User: Which surface of the target does this antibody cover?

Advisor: It covers a strand-and-loop face of a DUF4926 domain-containing protein from Pseudarthrobacter, where basic side chains lie beside a hydrophobic patch. All structures and binding effects here are predictions, and none is measured.

User: The target sequence is: MSKPKPLAVFRDSEEHPMNEVLADFIGSVVTVTRKDGRRHWGLLRPEVLDDYEVVMPDTGAPLATFDRQEIVELAVWSEA

The starting Fv, numbered sequentially along each chain, is: VH: QVQLQESGPGLVAPSQSLSITCTVSGFSLTDSGVNWVRQPPGKGLEWLGMIFSDGDTYYNSALKSRLSISKDNSKSQVFLKMNSLHTDDTARYYCARMGGSKTDYWGQGTTLTVSS VL: DIVLTQSPASLSASVGETVTITCRASGNNAFYLAWYQQKQGKSPQLLVYSASYLADGVPSRFSGSGSGTQYSLKINSLQPEDFGSYYCQHDDDDSYTFGGGTKLEIK

This is the structural model for those sequences.
């Protein structure tokens, strides 16, 4: 995490469906929080079908892959 | 009505092993992870470890060699095992659903006394 | 692993006063910092998550703030039911950490 405070924080809701929020921040450095509390940090990229991944911003090395339905919170650290 | 309840042996001799069961209701272990936390008498909270919905486990690095967490999703149970007990392991042991959520849930805890 | 240093370790205050408890994280950003209250003989209860968001049912006299490595819990207009112990807590990908705690005693 490169900044002490995120630019924005989104929580899954009818007003902010996570599927729509995740798509809006492809190319941003993010932290995602899963239903079970697990967090993944990295550069957000789309994966196959409805999956997403985070990668190391400077190298592109894969860090985690997740289904959008598992995400309850998104913190955005950088603009896309 | 989410509930967690710990059940353990109460009293164990030094060098023996601890086994505590956390029985959950009101949610599925396939949807949520569980943490283990202990509190020695008069002291603060100490995180022991966690098991995530997919079964991955993580442990307090200072205790990792003595800890094992597992679960049985169909029985709604999470298990904490700790080997080579010392009198310093005397504490109240909690299971909890915590992290990433605006609401948390804790069991009432079960007391373990390690004494000869 | 992040080490969380709470201060003060104990604090006495009168009903109606405002108190502030601090938590310093070692190393980097601890944005996912939570605050817990524990009353004598009870399980801990979540007060604040992600630094500044109140948990469900928590009175508005509680507030969390901070960023980076410095975080605070503020209790305005202290009430008799607020005495007890307070813990900050941080989680990352593979571990959780509690601060050492602050015992709040009502004068």
């Amino acid at each position: 995490m490169s900044k002490p405070k995120p630019l924005a924080v989104f929580r899954d809701s009818e007003e902010h469906p996570m599927n729509e929020v995740l798509a809006d921040f492809i190319g941003s450095v993010v932290t995602v929080t899963r239903k079970d509390g697990r967090r993944h940090w990295g550069l957000l990229r789309p994966e196959v079908l409805d999956d997403y991944e985070v990668v190391m911003p400077d190298t592109g090395a894969p860090l985690a892959t997740f289904d959008r339905q598992e995400i309850v919170e998104l913190a955005v650290w950088s603009e896309a | 009505q989410v509930q967690l309840q710990e059940s353990g042996p109460g009293l164990v001799a030094p060098s023996q092993s601890l086994s505590i069961t956390c029985t959950v209701s009101g949610f599925s272990l396939t949807d949520s992870g569980v943490n283990w936390v202990r509190q020695p008498p008069g002291k603060g909270l100490e995180w022991l470890g966690m098991i995530f919905s997919d079964g991955d486990t993580y442990y307090n690095s200072a205790l990792k060699s003595r800890l094992s967490i597992s679960k049985d999703n169909s029985k709604s149970q999470v298990f904490l095992k700790m080997n080579s007990l010392h009198t310093d392991d005397t504490a109240r042991y909690y299971c909890a659903r915590m992290g990433g959520s605006k609401t948390d849930y804790w069991g009432q805890g079960t007391t373990l006394t390690v004494s000869s | 692993d992040i080490v969380l240093t709470q201060s003060p370790a104990s604090l006495s205050a009168s009903v109606g006063e405002t108190v502030t408890i601090t938590c310093r994280a070692s190393g980097n950003n601890a944005f996912y910092l939570a605050w817990y209250q524990q009353k004598q003989g009870k399980s801990p209860q979540l007060l604040v998550y992600s630094a500044s968001y109140l948990a469900d049912g928590v009175p508005s006299r509680f507030s969390g703030s901070g960023s980076g490595t410095q975080y605070s819990l503020k209790i305005n207009s202290l009430q008799p039911e607020d005495f007890g112990s307070y813990y900050c807590q941080h989680d990352d990908d593979d571990s959780y950490t509690f601060g050492g705690g602050t015992k709040l005693e009502i004068k």

Taking that as the template, what does light-chain Y32→M do?

Advisor: This CDR-L1 tyrosine rests against target T31 and R39. The mutation is predicted to diminish binding. No reliable pose emerges, so a need for the ring is only an inference.

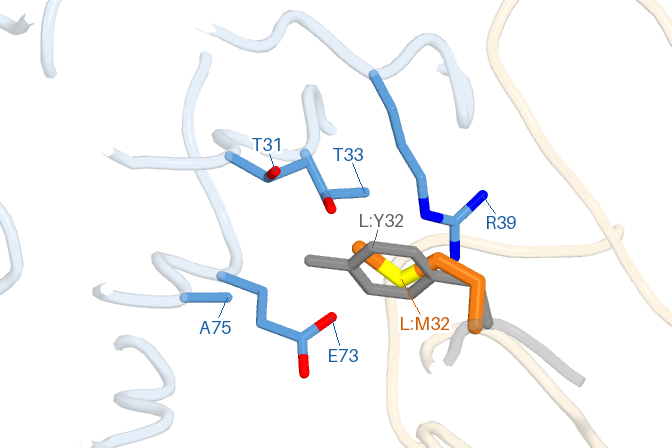
Light-chain Y32→M near target T31 and R39, with the old side chain gray, the new one orange and target residues blue. In every panel, a dashed line is a polar contact in that particular model; the text counts only contacts that most of the models share.

User: And light-chain S52→D?

Advisor: This CDR-L2 serine has no lasting target contact. The mutant is predicted to boost binding greatly and becomes the template. The aspartate makes no steady contact either, but heavy-chain F52, G100 and S101 gain contacts with target G37, K35 and R39, respectively. The effect seems indirect, perhaps reflecting charge attraction to this basic face.

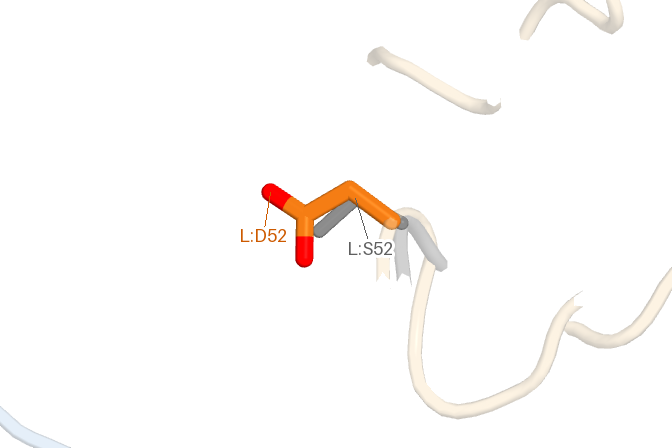
Light-chain S52→D, with no target residue near enough to draw.

User: What about heavy-chain D56→N/G100→R?

Advisor: D56 in CDR-H2 forms a salt bridge with target R38, and G100 in CDR-H3 hydrogen-bonds to target K35, backbone to backbone. Together the mutations are predicted to diminish binding sharply. The pose is uncertain, though losing an acid and adding a bulky base could both suit this surface poorly.

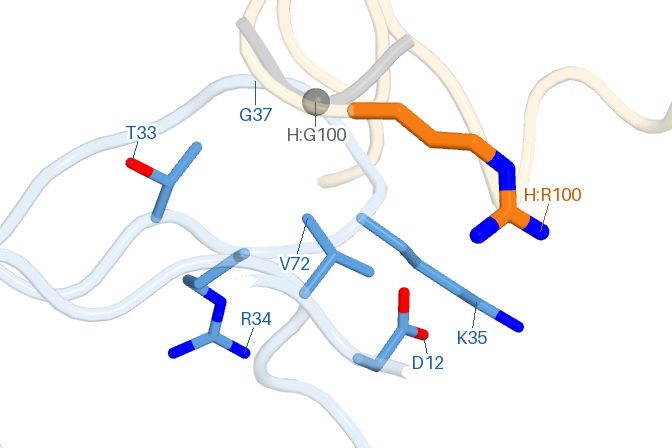
Heavy-chain G100→R near target T33, R34 and K35.

User: Light-chain N28→Q/F31→P?

Advisor: In CDR-L1, N28 grazes target M1, while F31 lies against target P6, V9 and W77. This pair is predicted to diminish binding severely. There is no dependable pose, but proline may sacrifice hydrophobic contact and distort the loop.

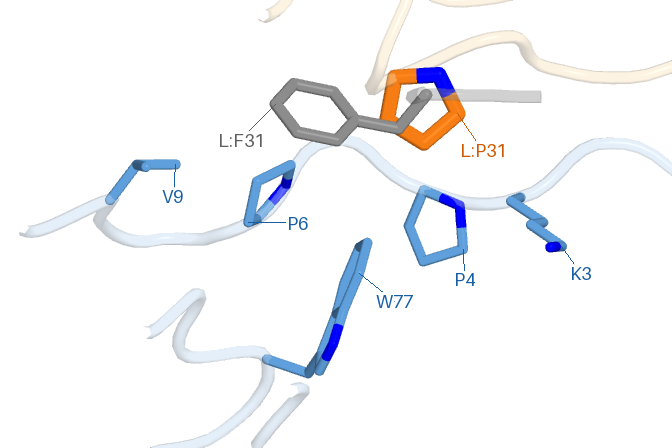
Light-chain F31→P near target P6, V9 and W77.

User: How does heavy-chain D56→A/K102→Y fare?

Advisor: D56 pairs with target R38, and K102 in CDR-H3 has no stable contact. The mutant is predicted to diminish binding. Alanine only brushes R38, tyrosine skims target R11, and heavy-chain G100 loses its backbone bond. The missing salt bridge is a plausible cause, though not isolated.

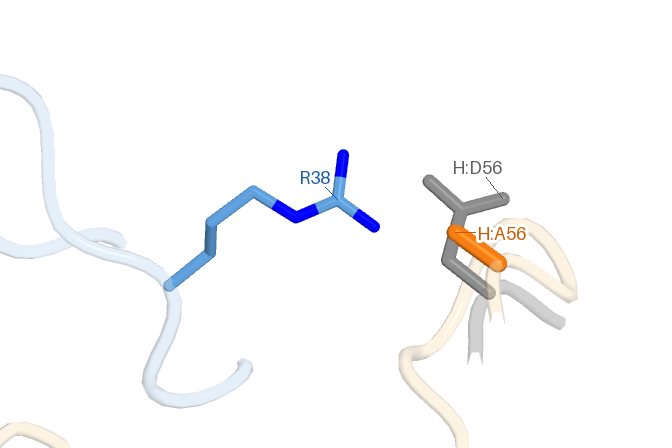
Heavy-chain D56→A beside target R38.

User: Heavy-chain S32→Y/M98→I?

Advisor: S32 in CDR-H1 grazes target D36, and M98 in CDR-H3 grazes target K35 and D36. The pair is predicted to boost binding and is carried forward as the template. Tyrosine settles against K35, while isoleucine touches the loop only lightly. A ring along the lysine's hydrocarbon stem may help, but either mutation could be responsible.

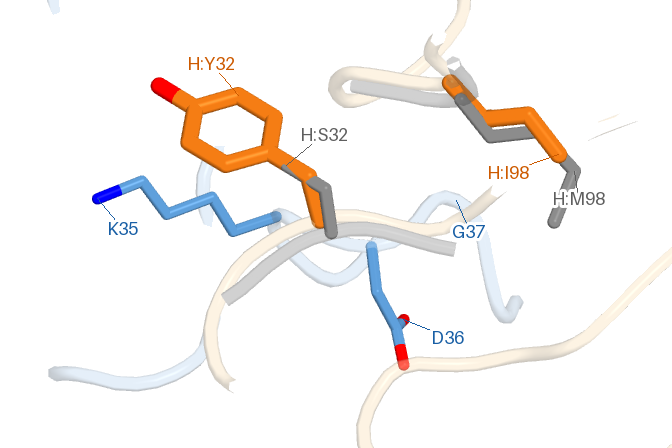
Heavy-chain S32→Y/M98→I beside target K35, D36 and G37.

User: What happens with heavy-chain S101→L/light-chain D93→E?

Advisor: S101 in CDR-H3 hydrogen-bonds to target R39 and E73, and D93 in CDR-L3 leans on R39. The combination is predicted to diminish binding. Glutamate stays against R39. Leucine contacts target T33, R39 and E73 without the serine's hydrogen bonds, and light-chain Y32 leaves target T31. This charged spot probably prefers a hydroxyl.

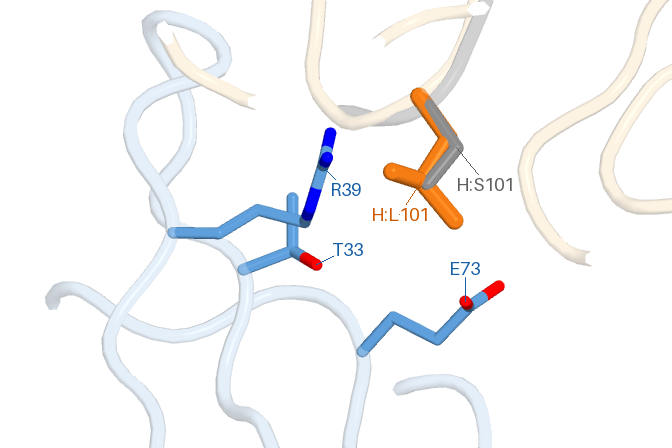
Heavy-chain S101→L near target T33, R39 and E73.

User: And heavy-chain S101→L/light-chain Y32→F?

Advisor: S101 bonds to target R39 and E73, while Y32 covers target T31 and R39. Here the mutations are predicted to diminish binding greatly. Phenylalanine keeps both contacts, but leucine now meets target V72, and heavy-chain D31 and F52 lose contacts with target D36 and G37. Removing both hydroxyls may unsettle the fit.

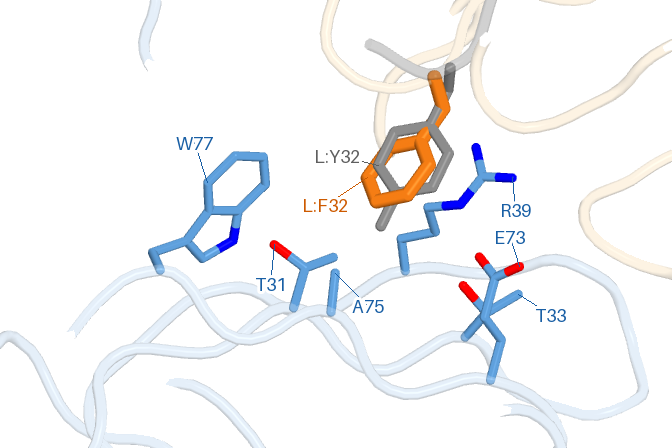
Light-chain Y32→F near target T31, R39 and E73.

User: Heavy-chain G33→R/light-chain Y32→E?

Advisor: G33 in CDR-H1 just reaches target D36, and Y32 sits on target T31 and R39. This mutant is predicted to diminish binding steeply. Arginine bonds to the D36 backbone and glutamate pairs with R39, but each approaches a like charge, target R39 and E73 respectively. Heavy-chain F52 also loses its hold on target D36 and G37. Repulsion and crowding probably outweigh the gains.

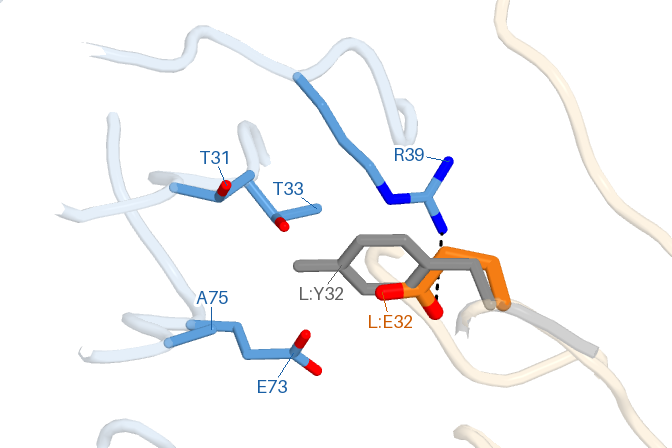
Light-chain Y32→E near target T31, R39 and E73.

User: What does heavy-chain D54→W do?

Advisor: D54 in CDR-H2 forms a salt bridge with target R38, although it lies near the like-charged target D36. The swap is predicted to diminish binding. Tryptophan only skims target R34, D36 and E70. Heavy-chain Y58 picks up R38, which apparently does not make up for the lost ion pair.

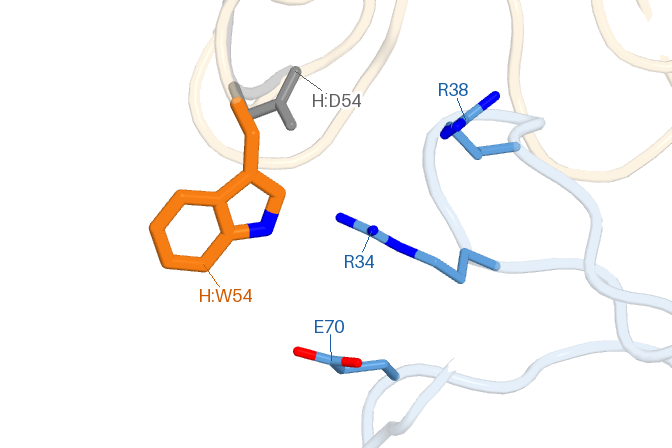
Heavy-chain D54→W near target R34, R38 and E70.

User: Light-chain F31→E?

Advisor: F31 occupies the patch formed by target P6, V9 and W77. Glutamate is predicted to diminish binding. It leaves the patch and merely grazes target K5. Despite new hydrogen bonds to target R11 elsewhere, charge seems a poor substitute for hydrophobic contact here.

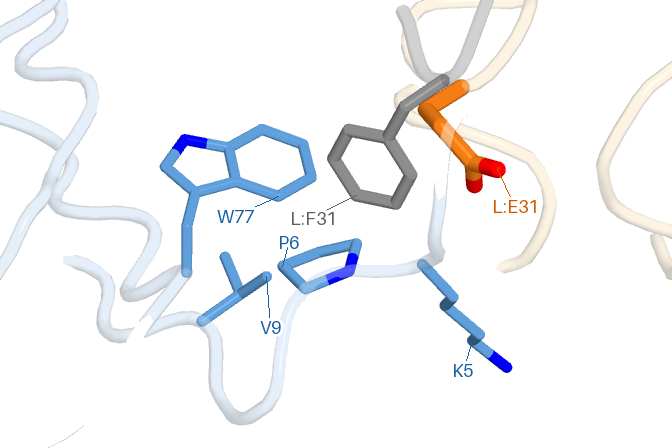
Light-chain F31→E near target K5, P6, V9 and W77.

User: How about heavy-chain F52→Y/light-chain D93→E?

Advisor: F52 in CDR-H2 lies along target D36, G37 and R38, and D93 touches target R39. Predicted binding is essentially unchanged, so the template stays. Tyrosine keeps the same contacts, while glutamate has no steady partner. Both conservative swaps appear tolerated.

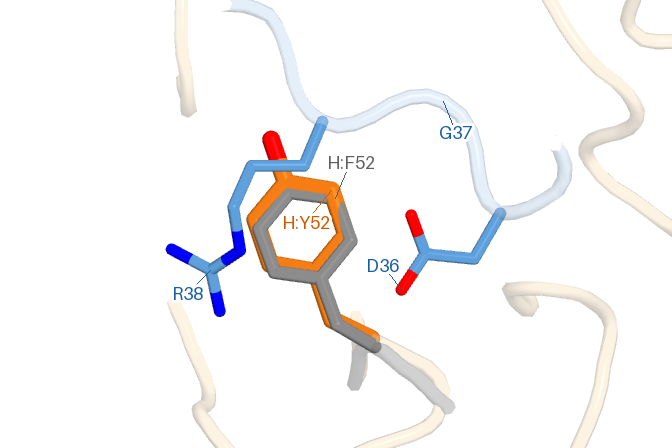
Heavy-chain F52→Y beside target D36, G37 and R38.

User: Heavy-chain Y32→D/G33→H?

Advisor: Y32 rests on target K35, and G33 lightly touches target D36. These mutations are predicted to diminish binding greatly. Histidine bonds to the D36 backbone, but aspartate only brushes the loop, and heavy-chain D31 and F52 lose contacts there. As with arginine, bulk at position 33 may displace the loop, though the lost ring could also matter.

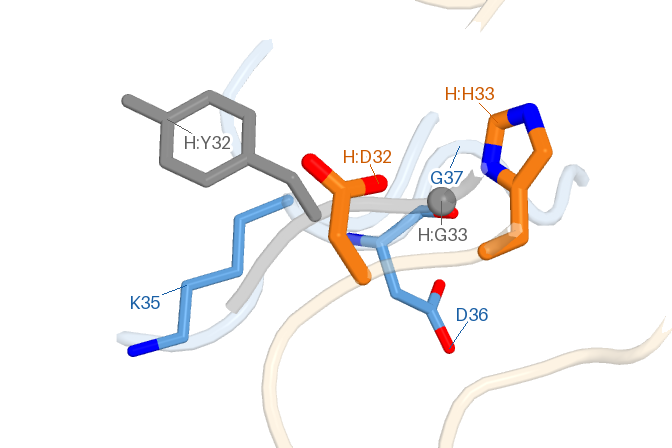
Heavy-chain Y32→D/G33→H beside target K35, D36 and G37.

User: And heavy-chain D56→Y/light-chain F31→V?

Advisor: D56 pairs with target R38, while F31 covers target P6, V9 and W77. The two are predicted to diminish binding. Tyrosine touches R38 without a salt bridge, and valine no longer reaches V9. Either loss could account for the result, despite a new ion pair between light-chain D93 and target K3.

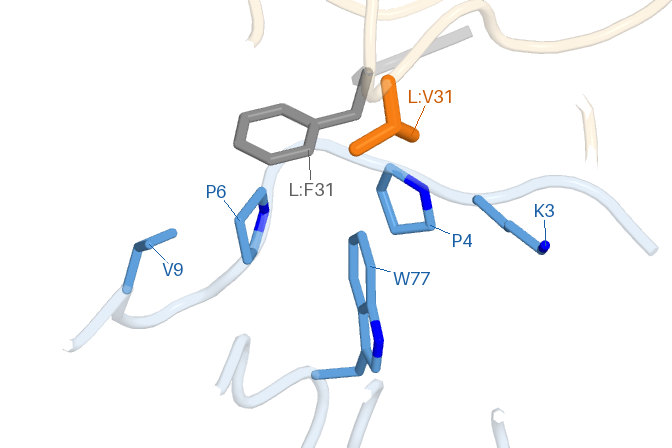
Light-chain F31→V near target P6, V9 and W77.

User: What about light-chain S50→T/Y53→E?

Advisor: In CDR-L2, S50 grazes target R11 and E73, and Y53 lies against target V9 and R11. This mutant is predicted to boost binding and becomes the template. Threonine hydrogen-bonds to R11 and glutamate forms a salt bridge with it, while light-chain N29 gains contact with target P4. Polar partners probably suit the arginine, though the two contributions cannot be separated.

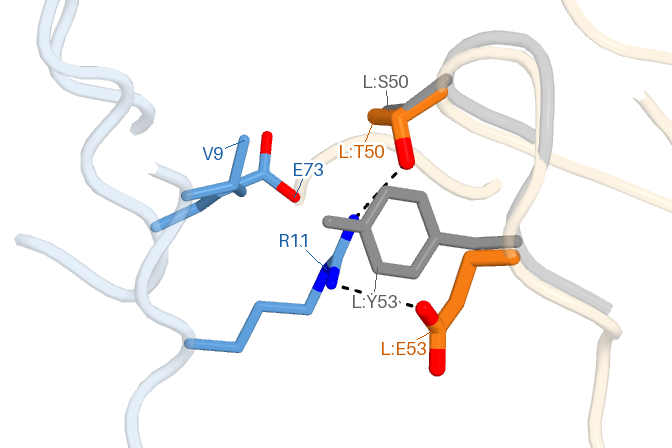
Light-chain S50→T/Y53→E near target V9, R11 and E73.

User: Light-chain D91→N/D93→E?

Advisor: In CDR-L3, D91 forms a salt bridge with target R39, and D93 bonds to that residue's backbone. Predicted binding holds about level, and the template is retained. Asparagine makes a backbone hydrogen bond with R39, glutamate only brushes it, and light-chain N29 gains contact with target W77. These gains may offset the lost bonds.

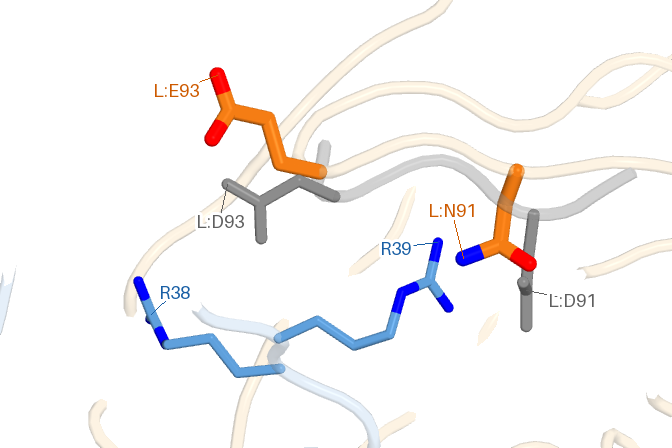
Light-chain D91→N/D93→E near target R38 and R39.

User: Which design is best overall?

Advisor: It combines heavy-chain S32→Y/M98→I with light-chain S50→T/S52→D/Y53→E. Its modelled interface is confident, and the mutations are predicted to boost binding greatly over the start.

Its sequence is: VH: QVQLQESGPGLVAPSQSLSITCTVSGFSLTDYGVNWVRQPPGKGLEWLGMIFSDGDTYYNSALKSRLSISKDNSKSQVFLKMNSLHTDDTARYYCARIGGSKTDYWGQGTTLTVSS VL: DIVLTQSPASLSASVGETVTITCRASGNNAFYLAWYQQKQGKSPQLLVYTADELADGVPSRFSGSGSGTQYSLKINSLQPEDFGSYYCQHDDDDSYTFGGGTKLEIK

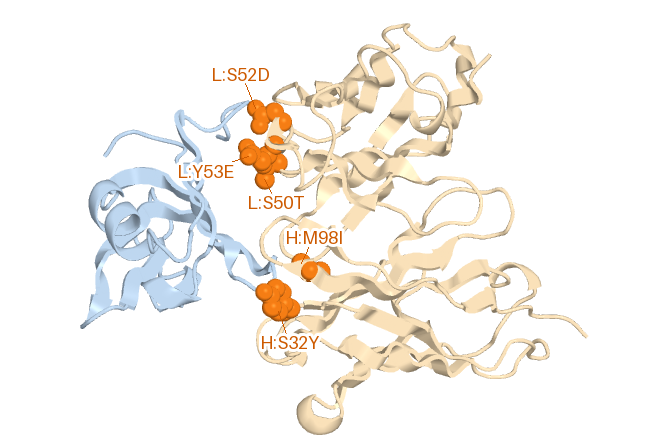
The final complex, with the target pale blue, the binder pale orange and side chains that differ from the start as orange spheres.

User: So what does this target want from a binder?

Advisor: The predictions favor acids facing its arginines: heavy-chain D54 and D56 at target R38, and light-chain E53, supported by T50, at target R11. They also favor light-chain D52, despite its lack of steady contact. The light-chain D91 salt bridge to target R39 looks more negotiable.

Rings are favored at light-chain 31 for the target's hydrophobic patch, light-chain 32 (tyrosine) for target T31 and R39, heavy-chain 32 for target K35, and heavy-chain 52 along target D36 to R38.

Small residues appear preferable at heavy-chain G33, G100 and S101, with the serine bonding to target R39 and E73, though these were only changed in pairs. Avoid bulk there, charge on the hydrophobic patch, and removal of the acids beside target R38.